Client: A lone phenylalanine stands out on the acid-rich, mostly helical site of my target, an Hpt domain-containing protein from Nitrospirota.

The target sequence is: MDKTMVLELPEALSRADGDQDFVLTLAELFLQESQKGAEAIRAALDRQDGAGLAAAAHKLKGSAMELCLPRLFESVKRLEELARRGELGEASSACADVEARLAEAHAALRDLIAGGFPS

The starting nanobody, numbered sequentially along its chain, is: DVQLVESGGGLVQPGGSLRLSCAASGFTSSIASMGWFRQAPGKEREFIGAIRWLTGRIYYAVSEKGRFTISRDNSKNTLYLQMNSLRPEDTAVYYCAAAVDLLVRVRRRDSYDYWGQGTLVTVSS

Modelled complex:
């Protein structure tokens, strides 16, 4: 997967006013907190808790938008919509997609932290 | 809701100094960044500088050449603007602003969700 499709790094850096260290700080924060978000989503789905699922998805969606992760954002947005409609049968597939998009986002962010910004 | 109150404006002679304060109250835990802008009569609001609260990193307007210094008091959610070597062209209403989103362009006024009423600074002989 082309990493620019996972993390829109030029846009993230532009929003940070060119501050690479700030982008790295947000990347580290996201790595620390987003797995808890994914766990909350799965737990709410396992309980058939549509309201809880929508709330957990909404939170992760905001984080994805803030760090310019468009593939994760779209997958979580779809999950949130299904949860709000009570369409929990389809939510299982959407949750798996969120987990896949989160894993690729984590890989891209770890690569950024380890390798720094491309020239 | 967040509320911002600027203070410290007034009349000062060229070459003088002023320190502006901006006190934030209300739901201040939502604030991610704070900044200072100014507006001279008939002009658009002009960015002076901002701080990202998470890191304490300060960003100044590209045109700013060291006469103004931004600082904060974390315990009071207060932002300061120290203005030195004031000139008549610094005459403006000075505004404090706050943004809730972590990754926004702090130099753009569109990034800010909350604004104070402003404090007038007049630099005159």
């Amino acid at each position: 997967m082309d990493k620019t499709m996972v993390l829109e790094l030029p846009e993230a850096l532009s929003r940070a006013d060119g501050d690479q260290d700030f982008v790295l700080t947000l990347a580290e924060l996201f790595l620390q907190e987003s797995q808890k978000g994914a766990e909350a989503i799965r737990a709410a789905l396992d309980r058939q808790d549509g309201a809880g699922l929508a709330a957990a998805a909404h939170k992760l969606k905001g984080s994805a938008m803030e760090l310019c992760l468009p593939r994760l954002f779209e997958s979580v947005k779809r999950l949130e919509e299904l949860a709000r409609r009570g369409e929990l049968g389809e939510a299982s597939s959407a949750c798996a997609d969120v987990e896949a998009r989160l894993a690729e986002a984590h890989a891209a962010l770890r690569d950024l932290i380890a390798g720094g910004f491309p020239s | 809701d967040v509320q911002l109150v600027e203070s410290g404006g007034g009349l000062v002679q060229p070459g003088g100094s002023l320190r502006l304060s901006c006190a934030a109250s209300g739901f201040t835990s939502s604030i991610a960044s704070m900044g200072w802008f100014r507006q001279a009569p008939g002009k658009e609001r002009e960015f002076i500088g901002a701080i990202r609260w998470l890191t304490g990193r300060i960003y100044y307007a590209v045109s700013e050449k060291g006469r103004f210094t931004i600082s904060r008091d974390n315990s009071k959610n207060t932002l300061y603007l120290q203005m030195n070597s004031l000139r008549p062209e610094d005459t403006a209403v000075y505004y404090c602003a706050a943004a809730v989103d972590l990754l926004v362009r702090v130099r753009r006024r569109d990034s800010y969700d909350y604004w104070g009423q402003g404090t007038l600074v007049t630099v005159s002989s």

Consultant: That is target F22, and it meets binder R52 and T55 from CDR2 and L103 from CDR3. Every structure and binding effect here is computed, not measured.

Client: What does the first step, R52E in CDR2, do?

Consultant: Predicted binding is greatly reduced. Binder R52 hydrogen-bonds to the backbone of target R15 and A16, rests against A16 and F22, and forms a salt bridge with D17. The glutamate variant has no reliable placement, plausibly because it lacks those hydrogen-bond donors and brings a negative charge near D17.

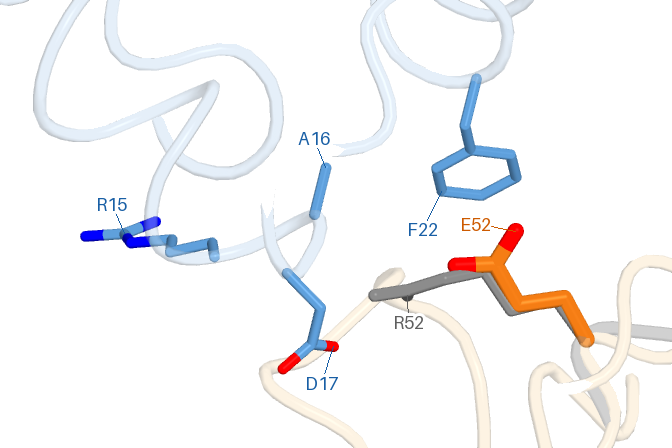
R52E is overlaid on the earlier pose, with the old side chain gray, the new one orange, and target R15, A16, D17 and F22 blue. The close-ups each come from a single predicted structure, whose polar contacts are dashed; some don't hold up in repeat predictions, and the text doesn't count them.

Client: And L102R, in CDR3?

Consultant: It comes out ahead in the prediction and becomes the incumbent, the design that further replacements build on. Like leucine, arginine lies against target L26 and E66 and hydrogen-bonds to E66 through its backbone. It adds salt bridges to E33 and E66, which seem to outweigh a lost backbone hydrogen bond from binder V106 to target D17.

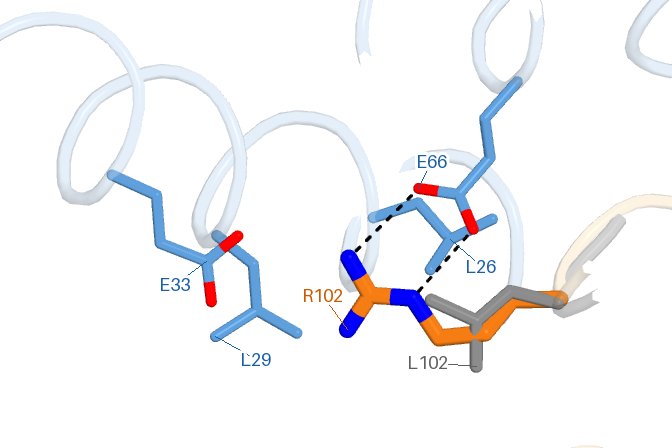
L102R is shown with target L26, L29, E33 and E66.

Client: What about S111T, also in CDR3?

Consultant: Predicted binding is essentially unchanged, so the incumbent stays. Neither serine nor threonine makes lasting contact with the target. Binder R107 stops packing against target D17, at no evident cost.

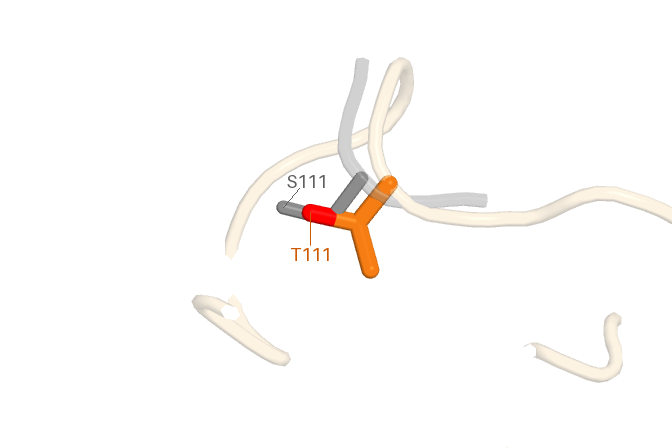
S111T is shown with no target residue close enough to draw.

Client: How does R102K fare?

Consultant: It brings a large predicted loss. Arginine bridges to target E33 and E66, whereas lysine yields no dependable complex. Positive charge alone appears insufficient, and arginine's broad, flat tip may matter.

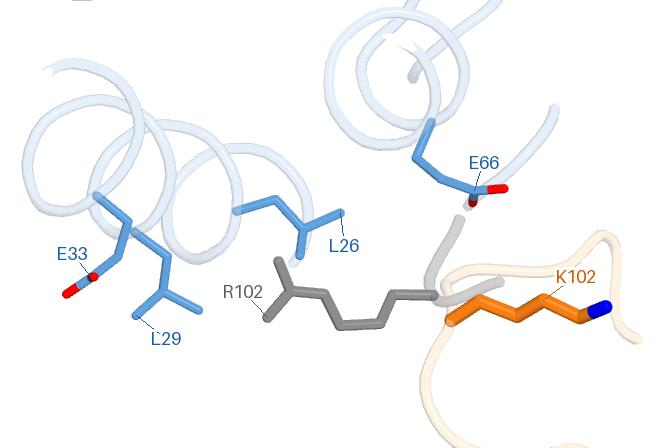
R102K appears beside target L26, L29, E33 and E66.

Client: What happens with D101Y in CDR3?

Consultant: Predicted binding is improved, and Y101 joins R102 in the incumbent. Aspartate only grazes target E66, while tyrosine lies against G62, M65 and E66. The ring probably benefits from the room beside glycine, and it removes a negative charge near E66. The gain comes although binder R102 loses its E66 salt bridge, and binder L54 and R107 lose packing with target T25 and D17, respectively.

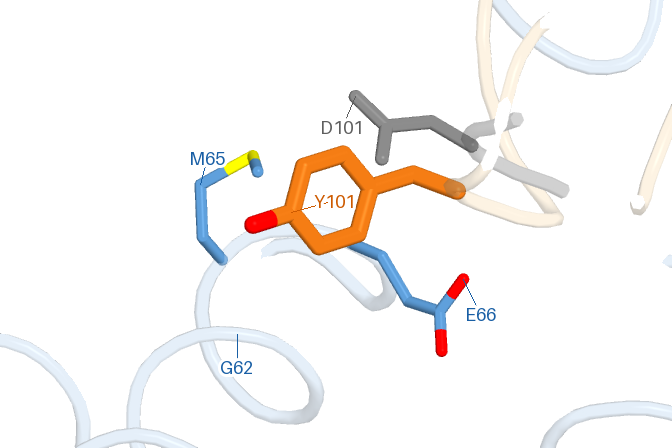
D101Y is shown with target G62, M65 and E66.

Client: And the replacement R102F?

Consultant: It comes out behind in the prediction. Phenylalanine keeps the packing against target L26 and E66 and the backbone hydrogen bond, but cannot pair with E33, a likely cost. Binder L54 also loses touch with target L29, and binder Y101 with target G62.

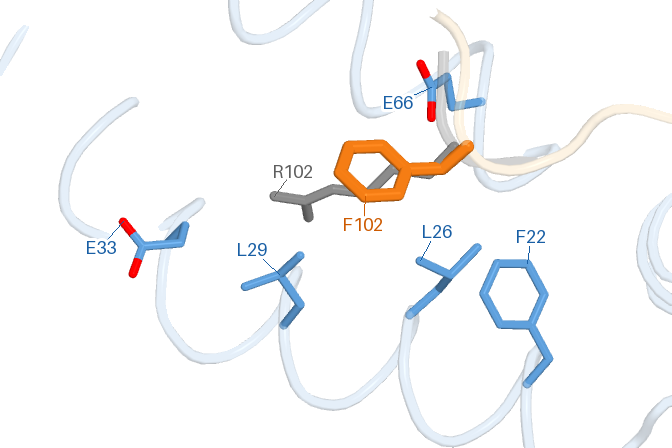
R102F is drawn among target F22, L26, L29, E33 and E66.

Client: What does R102K do with Y101 present?

Consultant: Predicted binding is sharply reduced. Arginine's contacts with target L26, E33 and E66 give way to a complex too uncertain to interpret, so tyrosine does not rescue lysine.

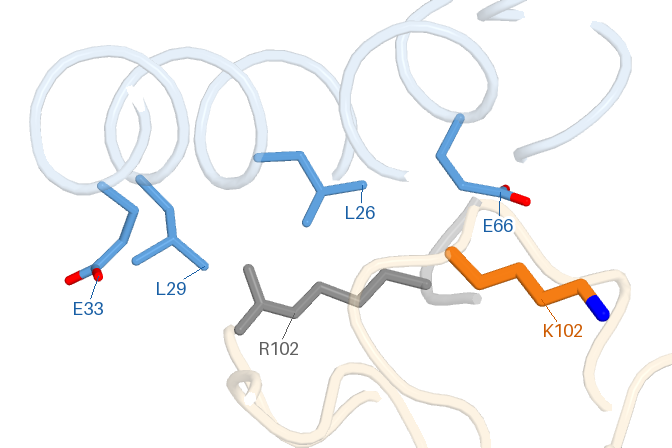
R102K is shown near target L26, L29, E33 and E66.

Client: How about R102S?

Consultant: That step is a large predicted loss, with no trustworthy placement of the binder. Serine is presumably too short to cover target L26 or reach E33 as arginine does.

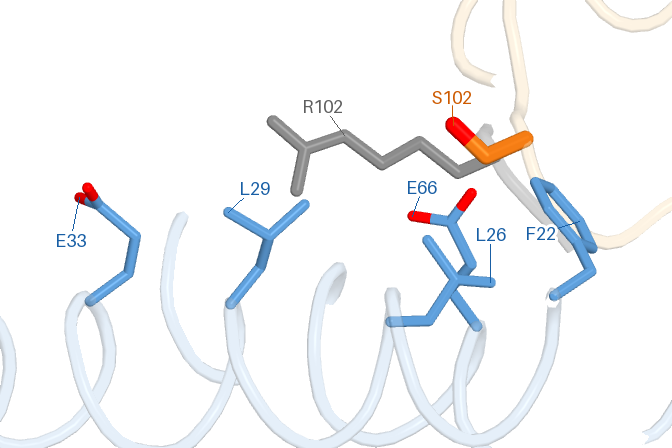
R102S appears with target F22, L26, L29, E33 and E66.

Client: Further along CDR3, what does R105L do?

Consultant: It falls far behind in the prediction. Binder R105 forms a salt bridge with target E11, hydrogen-bonds to S14 and leans on R15 despite their like charges. Leucine keeps only the R15 packing, so the polar bonds seem worth more than relief from repulsion. Binder Y101 also loses its packing with target G62 and E66.

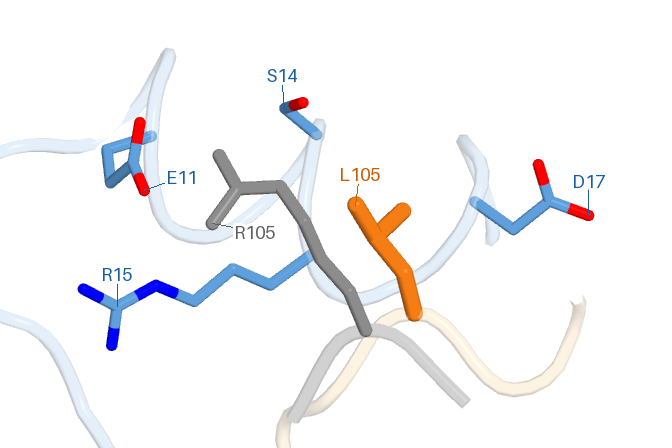
R105L is shown with target E11, S14, R15 and D17.

Client: And R102A?

Consultant: Predicted binding is greatly reduced. Alanine still touches target L26 and keeps the backbone hydrogen bond to E66, but gives up the E33 salt bridge and E66 packing. Binder L54 and Y101 lose target L29 and G62, respectively. The backbone bond apparently cannot make up for so small a side chain.

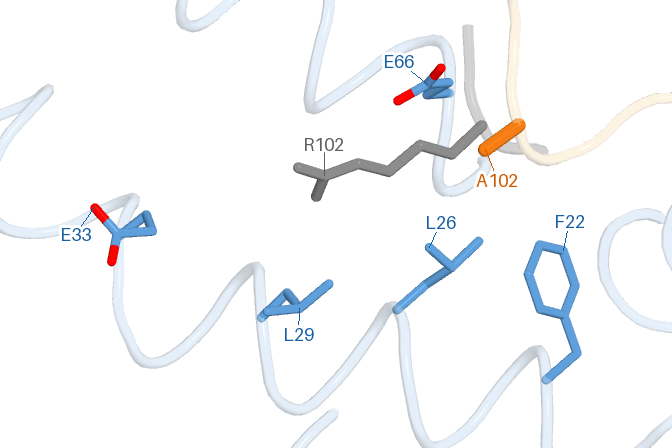
R102A is drawn beside target F22, L26, L29, E33 and E66.

Client: What comes of Y59N in CDR2?

Consultant: A large predicted loss. Tyrosine hydrogen-bonds to target D19, whereas the shorter asparagine merely brushes D17. Over in CDR3, binder Y101 loses its packing with target E66, and binder R102 its bridge to target E33, suggesting that Y59 helps position the whole binder.

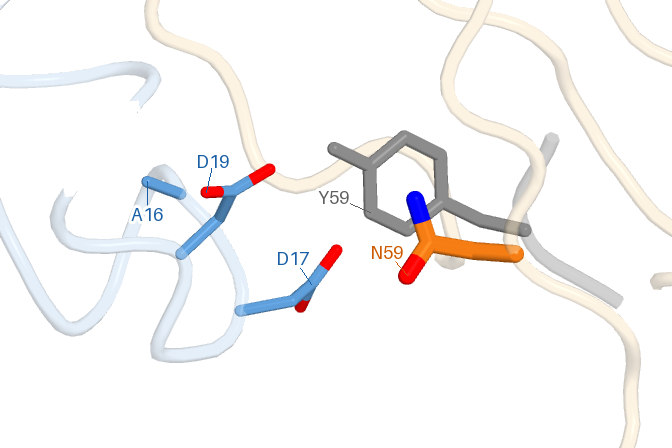
Y59N is shown with target A16, D17 and D19.

Client: How does the replacement R52M do?

Consultant: It comes out far behind in the prediction. In the incumbent, R52 hydrogen-bonds to the backbone of target R15 and rests against F22. Methionine could supply a greasy surface but not that bond, which may be why no convincing complex emerges.

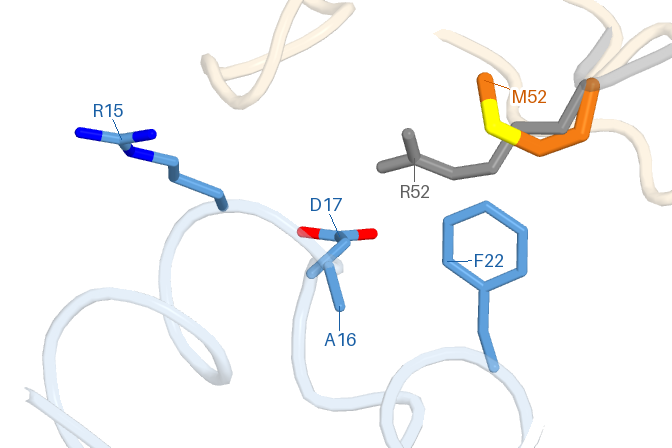
R52M is overlaid on the earlier pose beside target R15, A16, D17 and F22.

Client: What about L103Y in CDR3?

Consultant: Predicted binding is severely reduced. Leucine nestles among target A12, R15, A16, F22, L26, E66 and L67. The tyrosine variant cannot be placed with confidence, and its larger ring and polar hydroxyl probably do not fit that pocket.

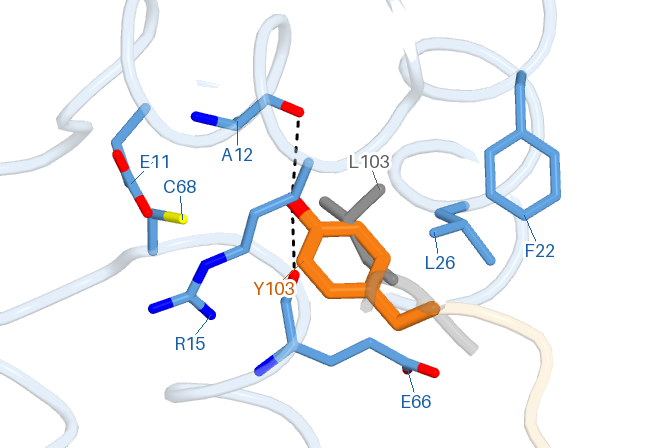
L103Y appears among target E11, A12, R15, F22, L26, E66 and C68.

Client: And R102L, restoring the starting residue?

Consultant: That is a predicted loss. Leucine retains target L26 and the backbone hydrogen bond, but lacks the E33 bridge and E66 packing. Binder L54 and Y101 again lose target L29 and G62. Leucine and phenylalanine cost less than alanine or serine, so hydrophobic bulk may partly compensate. The contacts do not explain why lysine fares worse than those bulky residues.

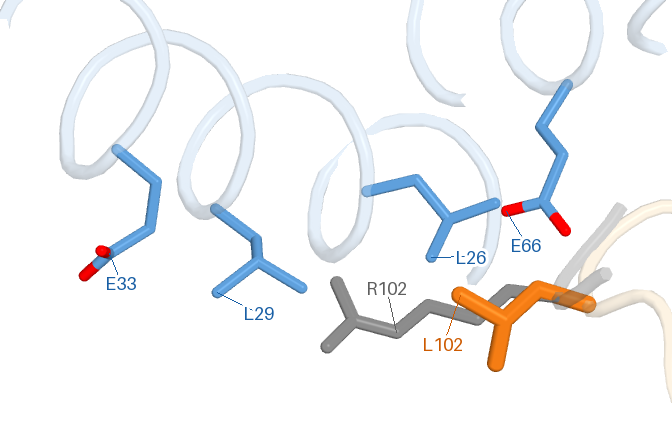
R102L is shown with target L26, L29, E33 and E66.

Client: What does A99P in CDR3 do?

Consultant: It gives a predicted gain and enters the incumbent. Neither alanine nor proline steadily touches the target, though binder L54 regains contact with target T25. Proline may stiffen the loop in a useful shape, but the contacts leave the cause open.

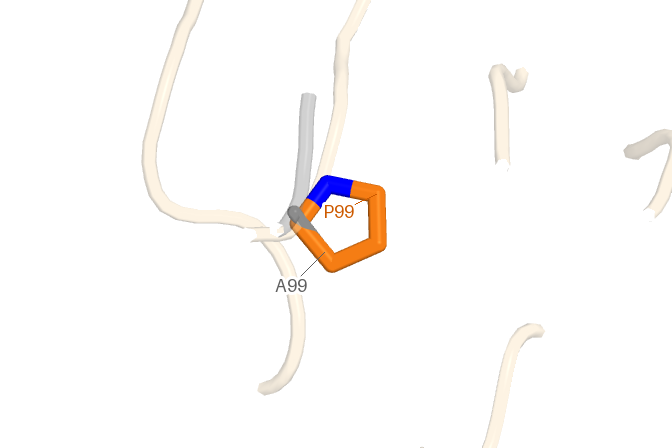
A99P is shown with no target residue near enough to draw.

Client: Which design is best overall?

Consultant: The one carrying A99P, D101Y and L102R, whose predicted binding is greatly improved over the start. Its interface is modelled with confidence, and binder R102 bridges to both target E33 and E66.

Its sequence is: DVQLVESGGGLVQPGGSLRLSCAASGFTSSIASMGWFRQAPGKEREFIGAIRWLTGRIYYAVSEKGRFTISRDNSKNTLYLQMNSLRPEDTAVYYCAAPVYRLVRVRRRDSYDYWGQGTLVTVSS

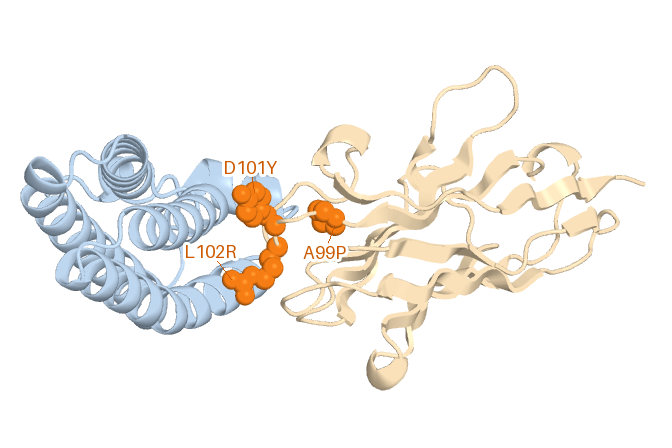
The final complex shows the target in pale blue and the binder in pale orange, with A99P, D101Y and L102R as orange spheres.

Client: So what does this target want from a binder?

Consultant: The predictions favor a snug hydrophobic center surrounded by long polar side chains. On the binder, that means leucine at 103 in the pocket by target F22 and L26, with arginine at 52 for the target's R15 backbone, at 102 for its E33 and E66, and at 105 for its E11 and S14. They also favor tyrosine at 59 to reach target D19, tyrosine at 101 to cover target G62 and M65, and proline at 99, away from direct contact.

They disfavor tyrosine at 103, asparagine at 59, glutamate or methionine at 52, and leucine at 105. At 102, bulky hydrophobic residues cost less than small ones or lysine, but none matches arginine in predicted binding.